The surface that the binder covered was largely greasy: a leucine-rich helix, a neighbouring loop carrying proline and leucine, and the exposed edge of a short strand, with polar and charged residues around the rim. It belonged to an ester cyclase from Streptosporangiaceae.

Target sequence: MDGRAEAQHRSMPTMTQRLLRLWERPLDGDAEAAFREVYADPVRVNGALLPVSGLVERARALHTAYEGRVTELVDEIETPGRLVVGFRMRARHTGPLQTPLGTVPPTGREVVIRVTDILTVEDGMITDIWMVADELGLLLQLDAVRAAEGVR

Starting binder, a 73-residue miniprotein: SEEPTPEEIQASDFFQNLFVNLAAAAPEALGDDPDAIDRFASMTAAEQRDVLKELLSDDEDSAFGKYFHLRIQ

The two are predicted to dock like this:
Amino acid sequence: MDGRAEAQHRSMPTMTQRLLRLWERPLDGDAEAAFREVYADPVRVNGALLPVSGLVERARALHTAYEGRVTELVDEIETPGRLVVGFRMRARHTGPLQTPLGTVPPTGREVVIRVTDILTVEDGMITDIWMVADELGLLLQLDAVRAAEGVR
Amino acid sequence: SEEPTPEEIQASDFFQNLFVNLAAAAPEALGDDPDAIDRFASMTAAEQRDVLKELLSDDEDSAFGKYFHLRIQ
């Protein structure tokens, strides 16, 4: 086995690595163009079509609410046309977090959010996202939802 | 009645995720209603928001109030 060919192959960014870079890097320049290099426009998200501008808005919200975001990969399964990624997002909540239930003012708290993505990839582009995030767990960590006494 | 906006799609996804998690964390709050999740999913984002705010109030009669309270406006 040629060591240079193997090293070159292993240094090429995987779809997972491209996604991590895209979501973590600052949103300077033409963010929609950067997202369209990876995502179809529109892309299906949990059964509904969303324009790429909607994904950019989600990324902007993350950059506003959190500092020091780190994605810890738990598992990654890739087959032709499909990518499944399980991960934890760790961050510090240092800015306002906009939620559909209201704004959570910065708490300074460190949070861990567990996420699973099931991605459909066609012609090198993500066309479908089925994702689950632990939204209740996040809101509990931020004290935006409080467990009543005795609830585990 | 128009197609939902990207904002409404995002909000509905958040509300449905939260509702499912609350139902899993406190299943007795929904009783034996096998259609509760599907019925919630069929609502508009605005209806879902109103339902969740009511269900998470700290009123003794709220469905989730014995288990969880919303603390944001």
């Amino acid at each position: 086995m040629d060591g240079r060919a193997e090293a070159q192959h292993r240094s090429m960014p995987t779809m997972t690595q491209r996604l991590l870079r895209l979501w973590e890097r600052p949103l300077d320049g033409d963010a929609e163009a950067a997202f369209r290099e990876v995502y179809a426009d529109p892309v299906r998200v949990n059964g509904a079509l969303l324009p790429v501008s909607g994904l950019v808005e989600r990324a902007r919200a993350l950059h506003t609410a959190y500092e020091g975001r780190v994605t810890e990969l738990v598992d990654e399964i890739e087959t032709p046309g499909r990518l499944v990624v399980g991960f934890r997002m760790r961050a510090r909540h240092t800015g306002p977090l906009q939620t559909p239930l209201g704004t959570v003012p910065p708490t300074g708290r460190e949070v861990v959010i567990r996420v699973t993505d099931i991605l459909t990839v066609e012609d090198g582009m993500i066309t479908d996202i089925w994702m689950v995030a632990d939204e209740l767990g996040l809101l509990l960590q931020l004290d935006a939802v409080r467990a009543a006494e005795g609830v585990r | 009645s128009e197609e939902p906006t990207p904002e409404e799609i995002q909000a509905s996804d958040f509300f449905q995720n939260l509702f499912v998690n609350l139902a899993a964390a406190a299943p007795e709050a929904l009783g034996d209603d096998p259609d509760a999740i599907d019925r919630f999913a069929s609502m508009t984002a605005a209806e879902q928001r109103d339902v969740l705010k009511e269900l998470l109030s700290d009123d003794e009669d709220s469905a989730f109030g014995k288990y969880f309270h919303l603390r944001i406006q």

All structures and outcomes here were computed, and none was tested by experiment.

The binder's first helix ran across the target, from around P51 past P100 and L101 to L136 and L139. Its third helix also reached P100 and L101, while a strand near its C-terminus paired with the backbone of target residues A144, R146 and A148. Each candidate was made from the working design, the best one up to that point, and compared with it.

We begin in that binder strand, with L70F. The leucine had only grazed target residues L101, A144 and V145. The variant was predicted to bind less strongly than the working design. The phenylalanine did settle against L101 and V145, so the contacts did not explain the decline, but more contact evidently did not guarantee a better fit.

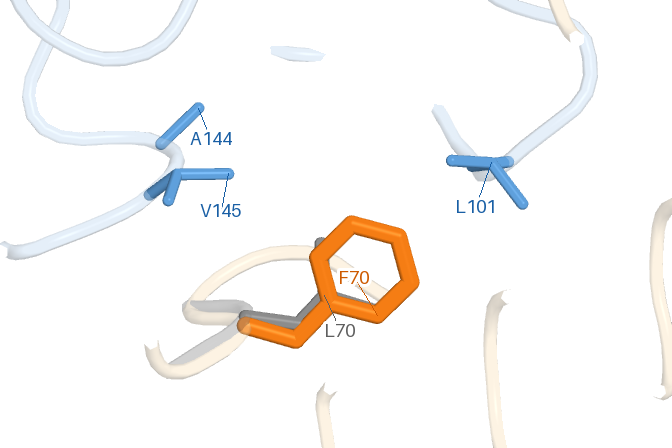
L70F beside target residues L101, A144 and V145, with the old side chain in gray, the new one in orange and the target's residues in blue. Each close-up shows one of several predicted models, with close polar atoms joined by dashes; the text counts only contacts that most of the models share.

L18D changed a first-helix leucine that lay against the target's L136 and L139. With this substitution, the predicted hold on the target loosened drastically. The binder could no longer be placed reliably. A carboxylate facing those leucines would have to shed water with no partner to compensate, and the target's E135 nearby could have repelled it.

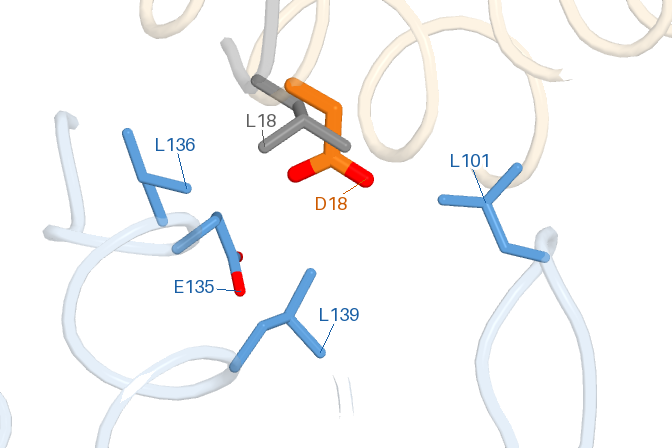
L18D laid onto the earlier design's pose, with target residues L101, E135, L136 and L139.

In the third helix, R49I replaced an arginine that hydrogen-bonded to the backbone of the target's P100. The substitution sharply reduced predicted affinity. The isoleucine merely brushed P100, and a new salt bridge from binder D13 to target R58 did not make up the difference. Isoleucine has neither the reach nor the donor groups of arginine, which probably mattered here.

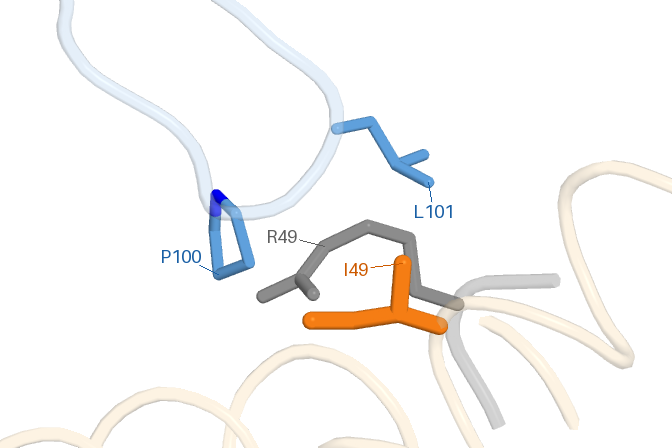
R49I with target residues P100 and L101.

Next came I9S, early in the first helix, where the isoleucine rested on the target's A48. The variant was expected to bind about as strongly as the working design, and was set aside. Serine kept only a faint touch on A48, suggesting that this peripheral contact contributed little.

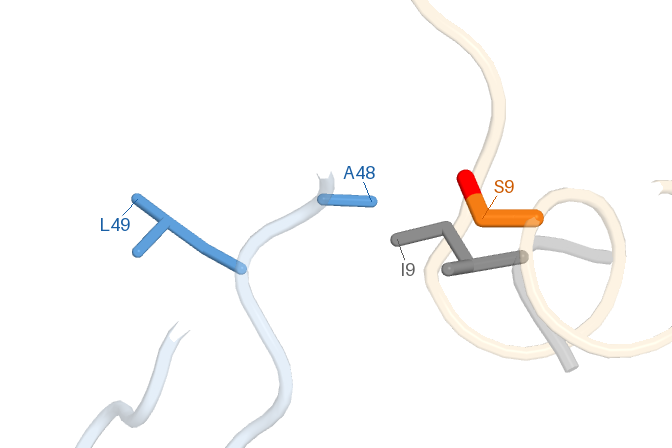
I9S with target residues A48 and L49.

Q73D altered the binder's C-terminal residue, which skimmed target residues L101, G102 and T103. The modelled hold tightened, and this became the working design. The aspartate was just as loosely engaged, although elsewhere binder I9 gained contact with target L50, and binder N21 with target D134. Nothing at position 73 itself accounted for the gain.

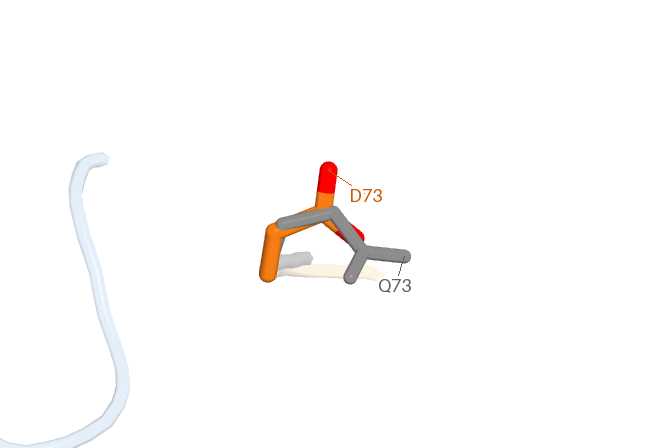
Q73D, with no target residue close enough to be drawn.

L18V+A25Y changed two first-helix positions. The leucine lay against target E135, L136 and L139, and the alanine just reached L136. The pair was roughly neutral for predicted affinity and was not kept. Valine touched the same residues more lightly, and tyrosine grazed the target's V151. Set beside L18D, this suggested that staying nonpolar at 18 mattered more than size, though the tyrosine might have masked a cost.

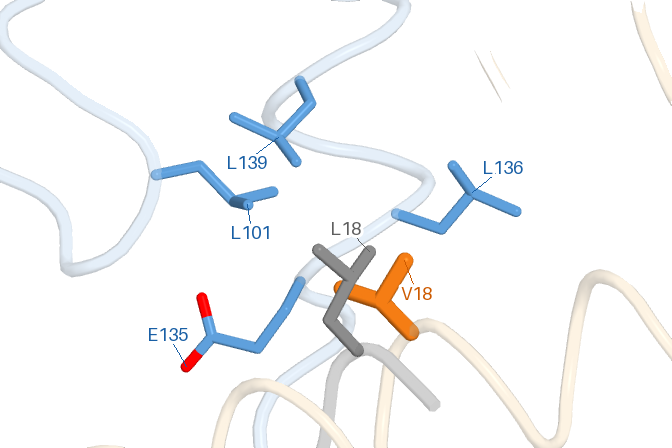
L18V with target residues L101, E135, L136 and L139.

Back in the strand, H69K replaced a histidine that made a backbone hydrogen bond with target R146 and leaned on A148. This variant was predicted to bind more strongly, and it took over as the working design. Lysine kept the backbone bond and gave up the A148 contact, while binder N17 gained contact with target A133 and E135. A flexible, water-friendly side chain may have suited this position better than a ring.

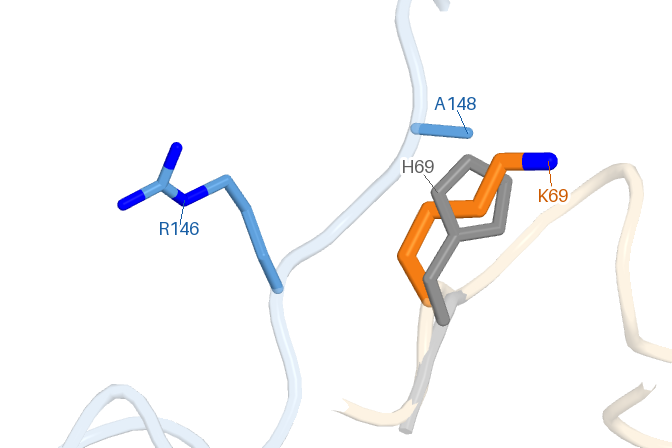
H69K with target residues R146 and A148.

P6E removed the proline at the start of the first helix, which sat against the target's P51. The computed hold loosened. Glutamate met target L50 instead, binder I9 and Q10 lost their contacts with that leucine, and Q10 lost its hydrogen bond to the backbone of target G54. The rigid proline may have helped seat this end of the helix.

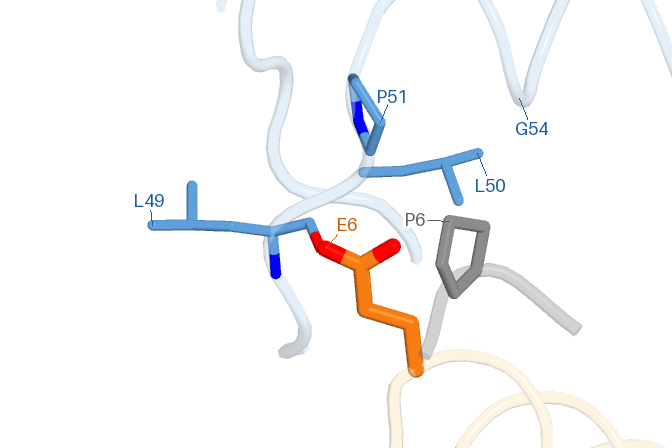
P6E with target residues L49, L50, P51 and G54.

F15H changed a first-helix phenylalanine that covered the target's P100 and L101. The substitution greatly reduced predicted affinity. Histidine held on to P100 but not L101, which picked up a contact from binder L52. Its ring nitrogens need hydrogen-bond partners, so it was probably too polar for this greasy spot.

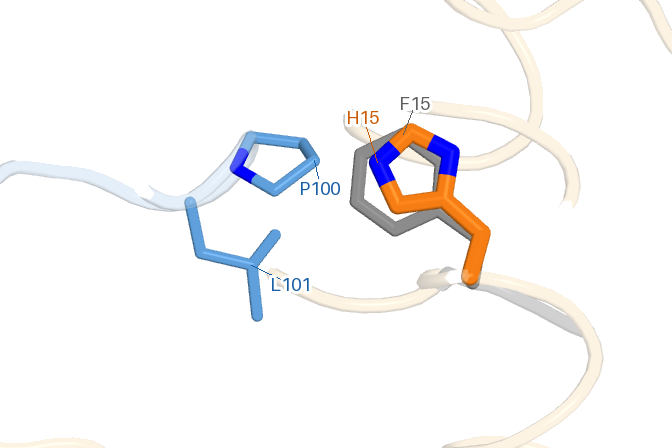
F15H with target residues P100 and L101.

Just past the strand, I72M replaced an isoleucine nestled among target L101, V104 and A144. The variant was expected to bind less strongly than the working design. Methionine kept L101 and V104 and reached G102 and L139, but let go of A144, and several first-helix contacts disappeared. The compact, branched isoleucine probably fitted better than a long, flexible chain.

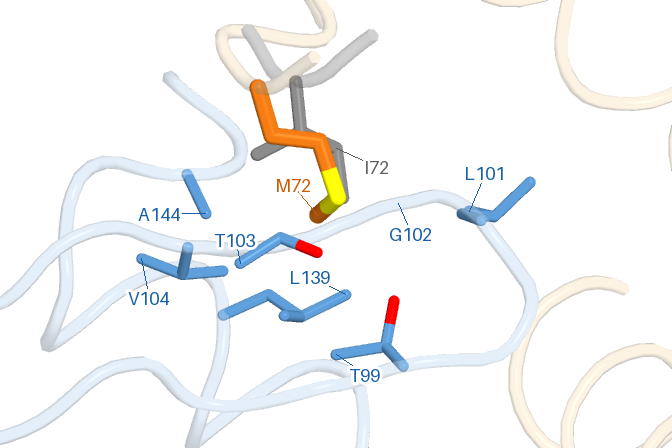
I72M with surrounding target residues, including L101, G102, V104, L139 and A144.

In N17W+D73S, the first-helix asparagine had lain against target V132, A133 and E135 and hydrogen-bonded to the A133 backbone, while the terminal aspartate only brushed L101. With both substitutions, the predicted hold loosened severely, and no dependable binding arrangement emerged. A bulky tryptophan in a snug polar site was the likelier cause, but the two changes were not tested separately.

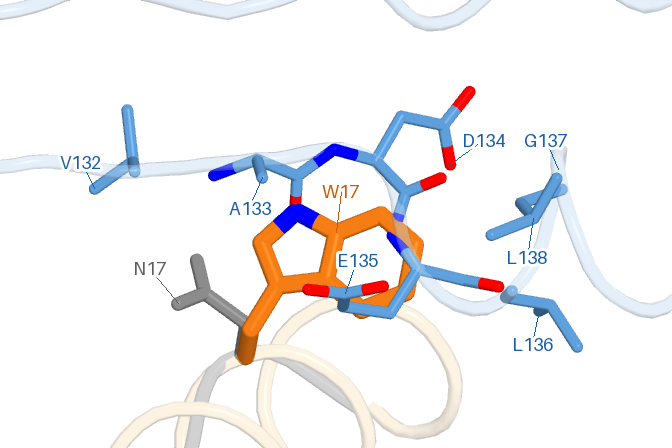
N17W laid onto the earlier design's pose, with target residues V132 through L138.

F68V shrank the strand phenylalanine that bridged the target's L136, L140 and V145. The substitution cut predicted affinity steeply. Valine reached only V145, and contacts at the distant start of the first helix were lost as well. The large ring had apparently filled a hydrophobic hollow between the target's helix and strand that valine could not span.

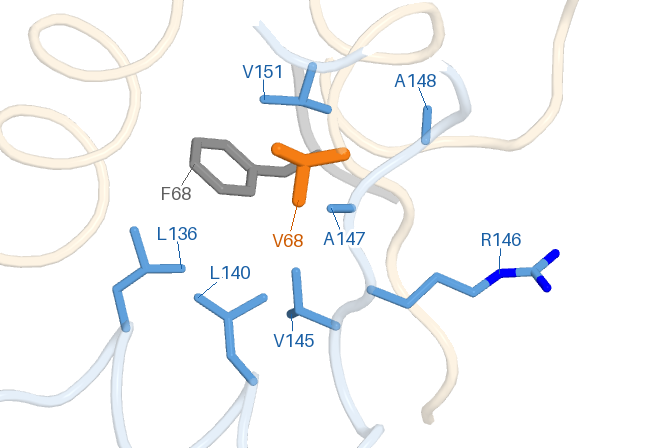
F68V with nearby target residues, including L136, L140 and V145.

Then came N21Q+K53L. The first-helix asparagine touched target D134 and L136 and hydrogen-bonded to the backbone of E135 and L136, and the third-helix lysine lay along L101. The variant was predicted to bind about as strongly as the working design, which stayed in place. Glutamine kept those interactions and added a bond to the A133 backbone, but binder N17 lost its own bond there, so this looked like an exchange. Leucine preserved the L101 contact.

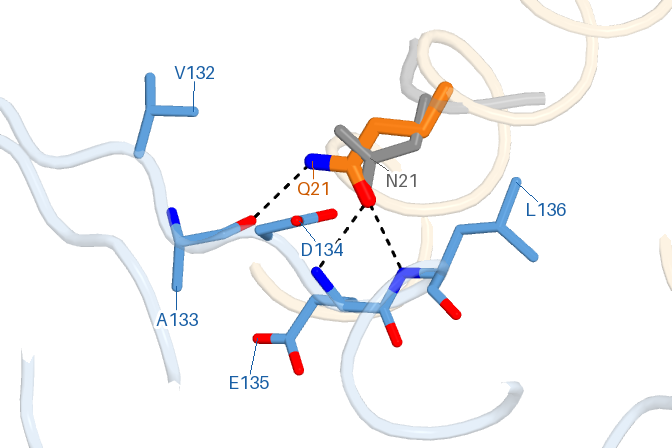
N21Q with target residues V132, A133, D134, E135 and L136.

K69W revisited the strand position where lysine engaged target R146 through the backbone alone. The modelled hold loosened. Tryptophan kept that bond and lay across R146 and A148, while binder N17 lost contact with target A133. Both histidine and tryptophan had now touched A148 and fared worse than lysine, suggesting that a ring here was no asset.

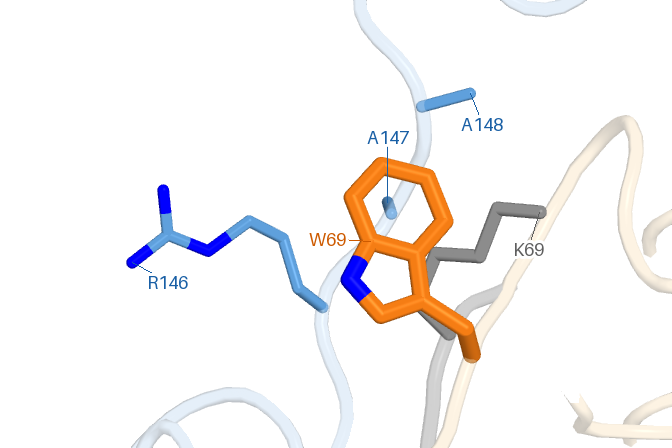
K69W with target residues R146, A147 and A148.

R49I was then tried on the updated working design, where the arginine still hydrogen-bonded to the backbone of target P100. Once again, the substitution markedly reduced predicted affinity. This time isoleucine made no lasting contact with the target. Seeing the same loss in two backgrounds strengthened the case that the arginine helped secure this loop.

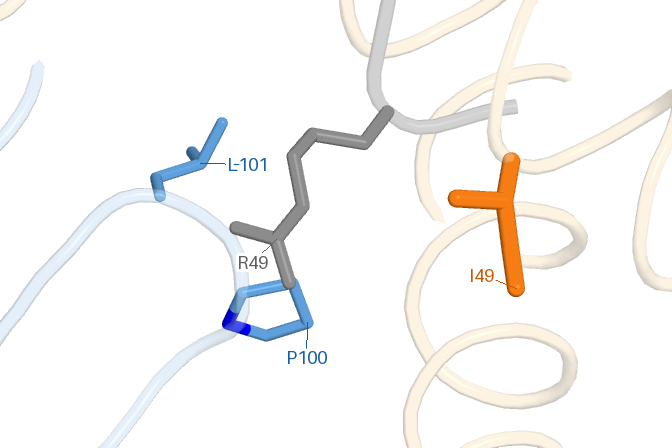
R49I in the updated background, with target residues P100 and L101.

F15L+R71E combined helix and tail changes. The phenylalanine covered target P100 and L101. The arginine formed a salt bridge and a hydrogen bond with target D143 and a backbone bond with A144, but sat close to the like-charged R146. The variant was predicted to bind more strongly, and both substitutions were carried forward. Leucine kept P100 and L101 covered, as histidine had not. Glutamate gave up D143, kept the A144 bond and formed a salt bridge with R146, and binder D13 paired with target R58. Turning repulsion into attraction was a plausible reason, though neither substitution could be credited alone.

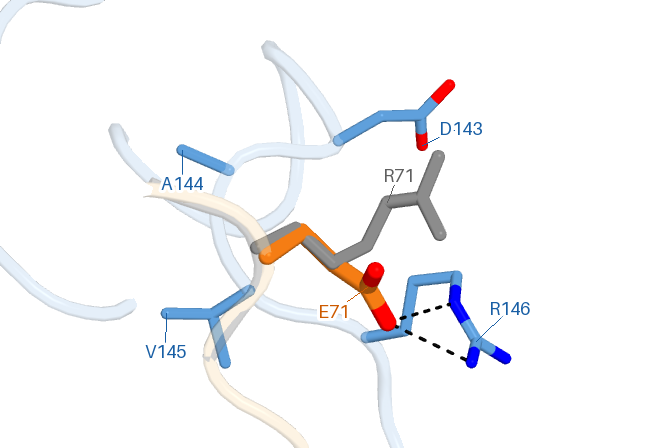
R71E with target residues D143, A144, V145 and R146.

A25P changed the first-helix alanine that lightly touched the target's L136. The computed hold loosened dramatically. Proline made no consistent contact, binder N17 slipped off target V132 and A133, and the salt bridge from binder D13 to target R58 disappeared. Since tyrosine had been tolerated here alongside L18V, the likely problem was the backbone: proline lacks the amide hydrogen that a helix uses and may have distorted it.

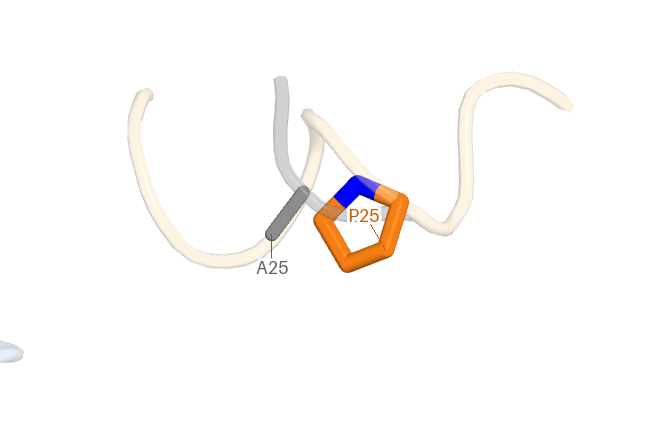
A25P, with the old binder laid onto the new pose and no target residue close enough to be drawn.

In A11E+K53R, the first-helix alanine rested on target P100 and the third-helix lysine on L101. The pair was about neutral for predicted affinity and was not adopted. Glutamate still met P100, while arginine only skimmed P100 and L101. Both positions seemed tolerant, perhaps because a charge at the rim could stay in water.

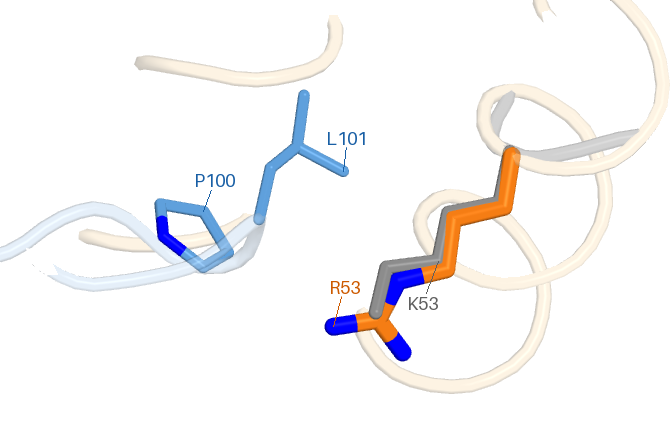
K53R with target residues P100 and L101.

The best design overall therefore carried F15L, H69K, R71E and Q73D. It was predicted to bind far better than the starting design, and its interface was modelled with confidence.

Final sequence: SEEPTPEEIQASDFLQNLFVNLAAAAPEALGDDPDAIDRFASMTAAEQRDVLKELLSDDEDSAFGKYFKLEID

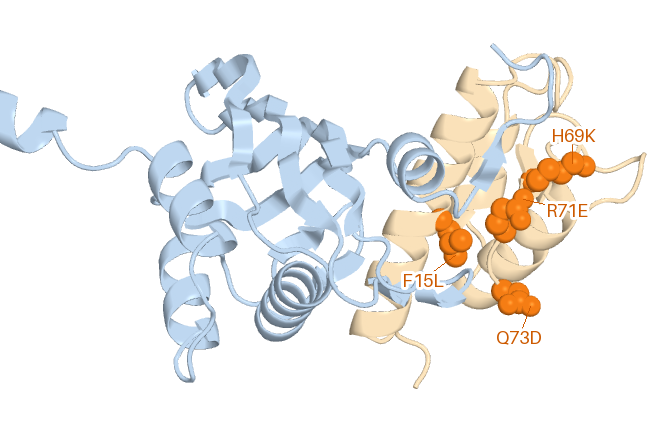
The whole final complex, with the target in pale blue, the binder in pale orange and the side chains that differ from the start as orange spheres.

So what did this target want from a binder? Above all, the predictions favored nonpolar cover for its greasy patches. That meant leucine or phenylalanine at binder position 15 over target P100 and L101, a nonpolar residue at 18 against L136 and L139, a large ring at 68 spanning L136, L140 and V145, and isoleucine at 72 beside L101 and V104. Binder F14 also lay in this core, though it was never varied.

Around the core, they favored arginine at binder position 49 reaching target P100, proline at 6, and modest amide side chains at 17 and 21 to bond with the target backbone between A133 and L136. Along the paired strand, they favored lysine over a ring at 69 and, on the evidence of a double substitution, glutamate at 71 facing target R146. Aspartate at 73 helped for no clear reason, and positions 9, 11 and 53 appeared forgiving.

The predictions went against polar or charged groups at binder positions 15 and 18, shrinking 68, isoleucine at 49, proline at 25 and probably bulk at 17. Nor did they reward contact for its own sake: the larger or longer side chains tried at 69, 70 and 72 each touched more of the target, and each lowered predicted affinity.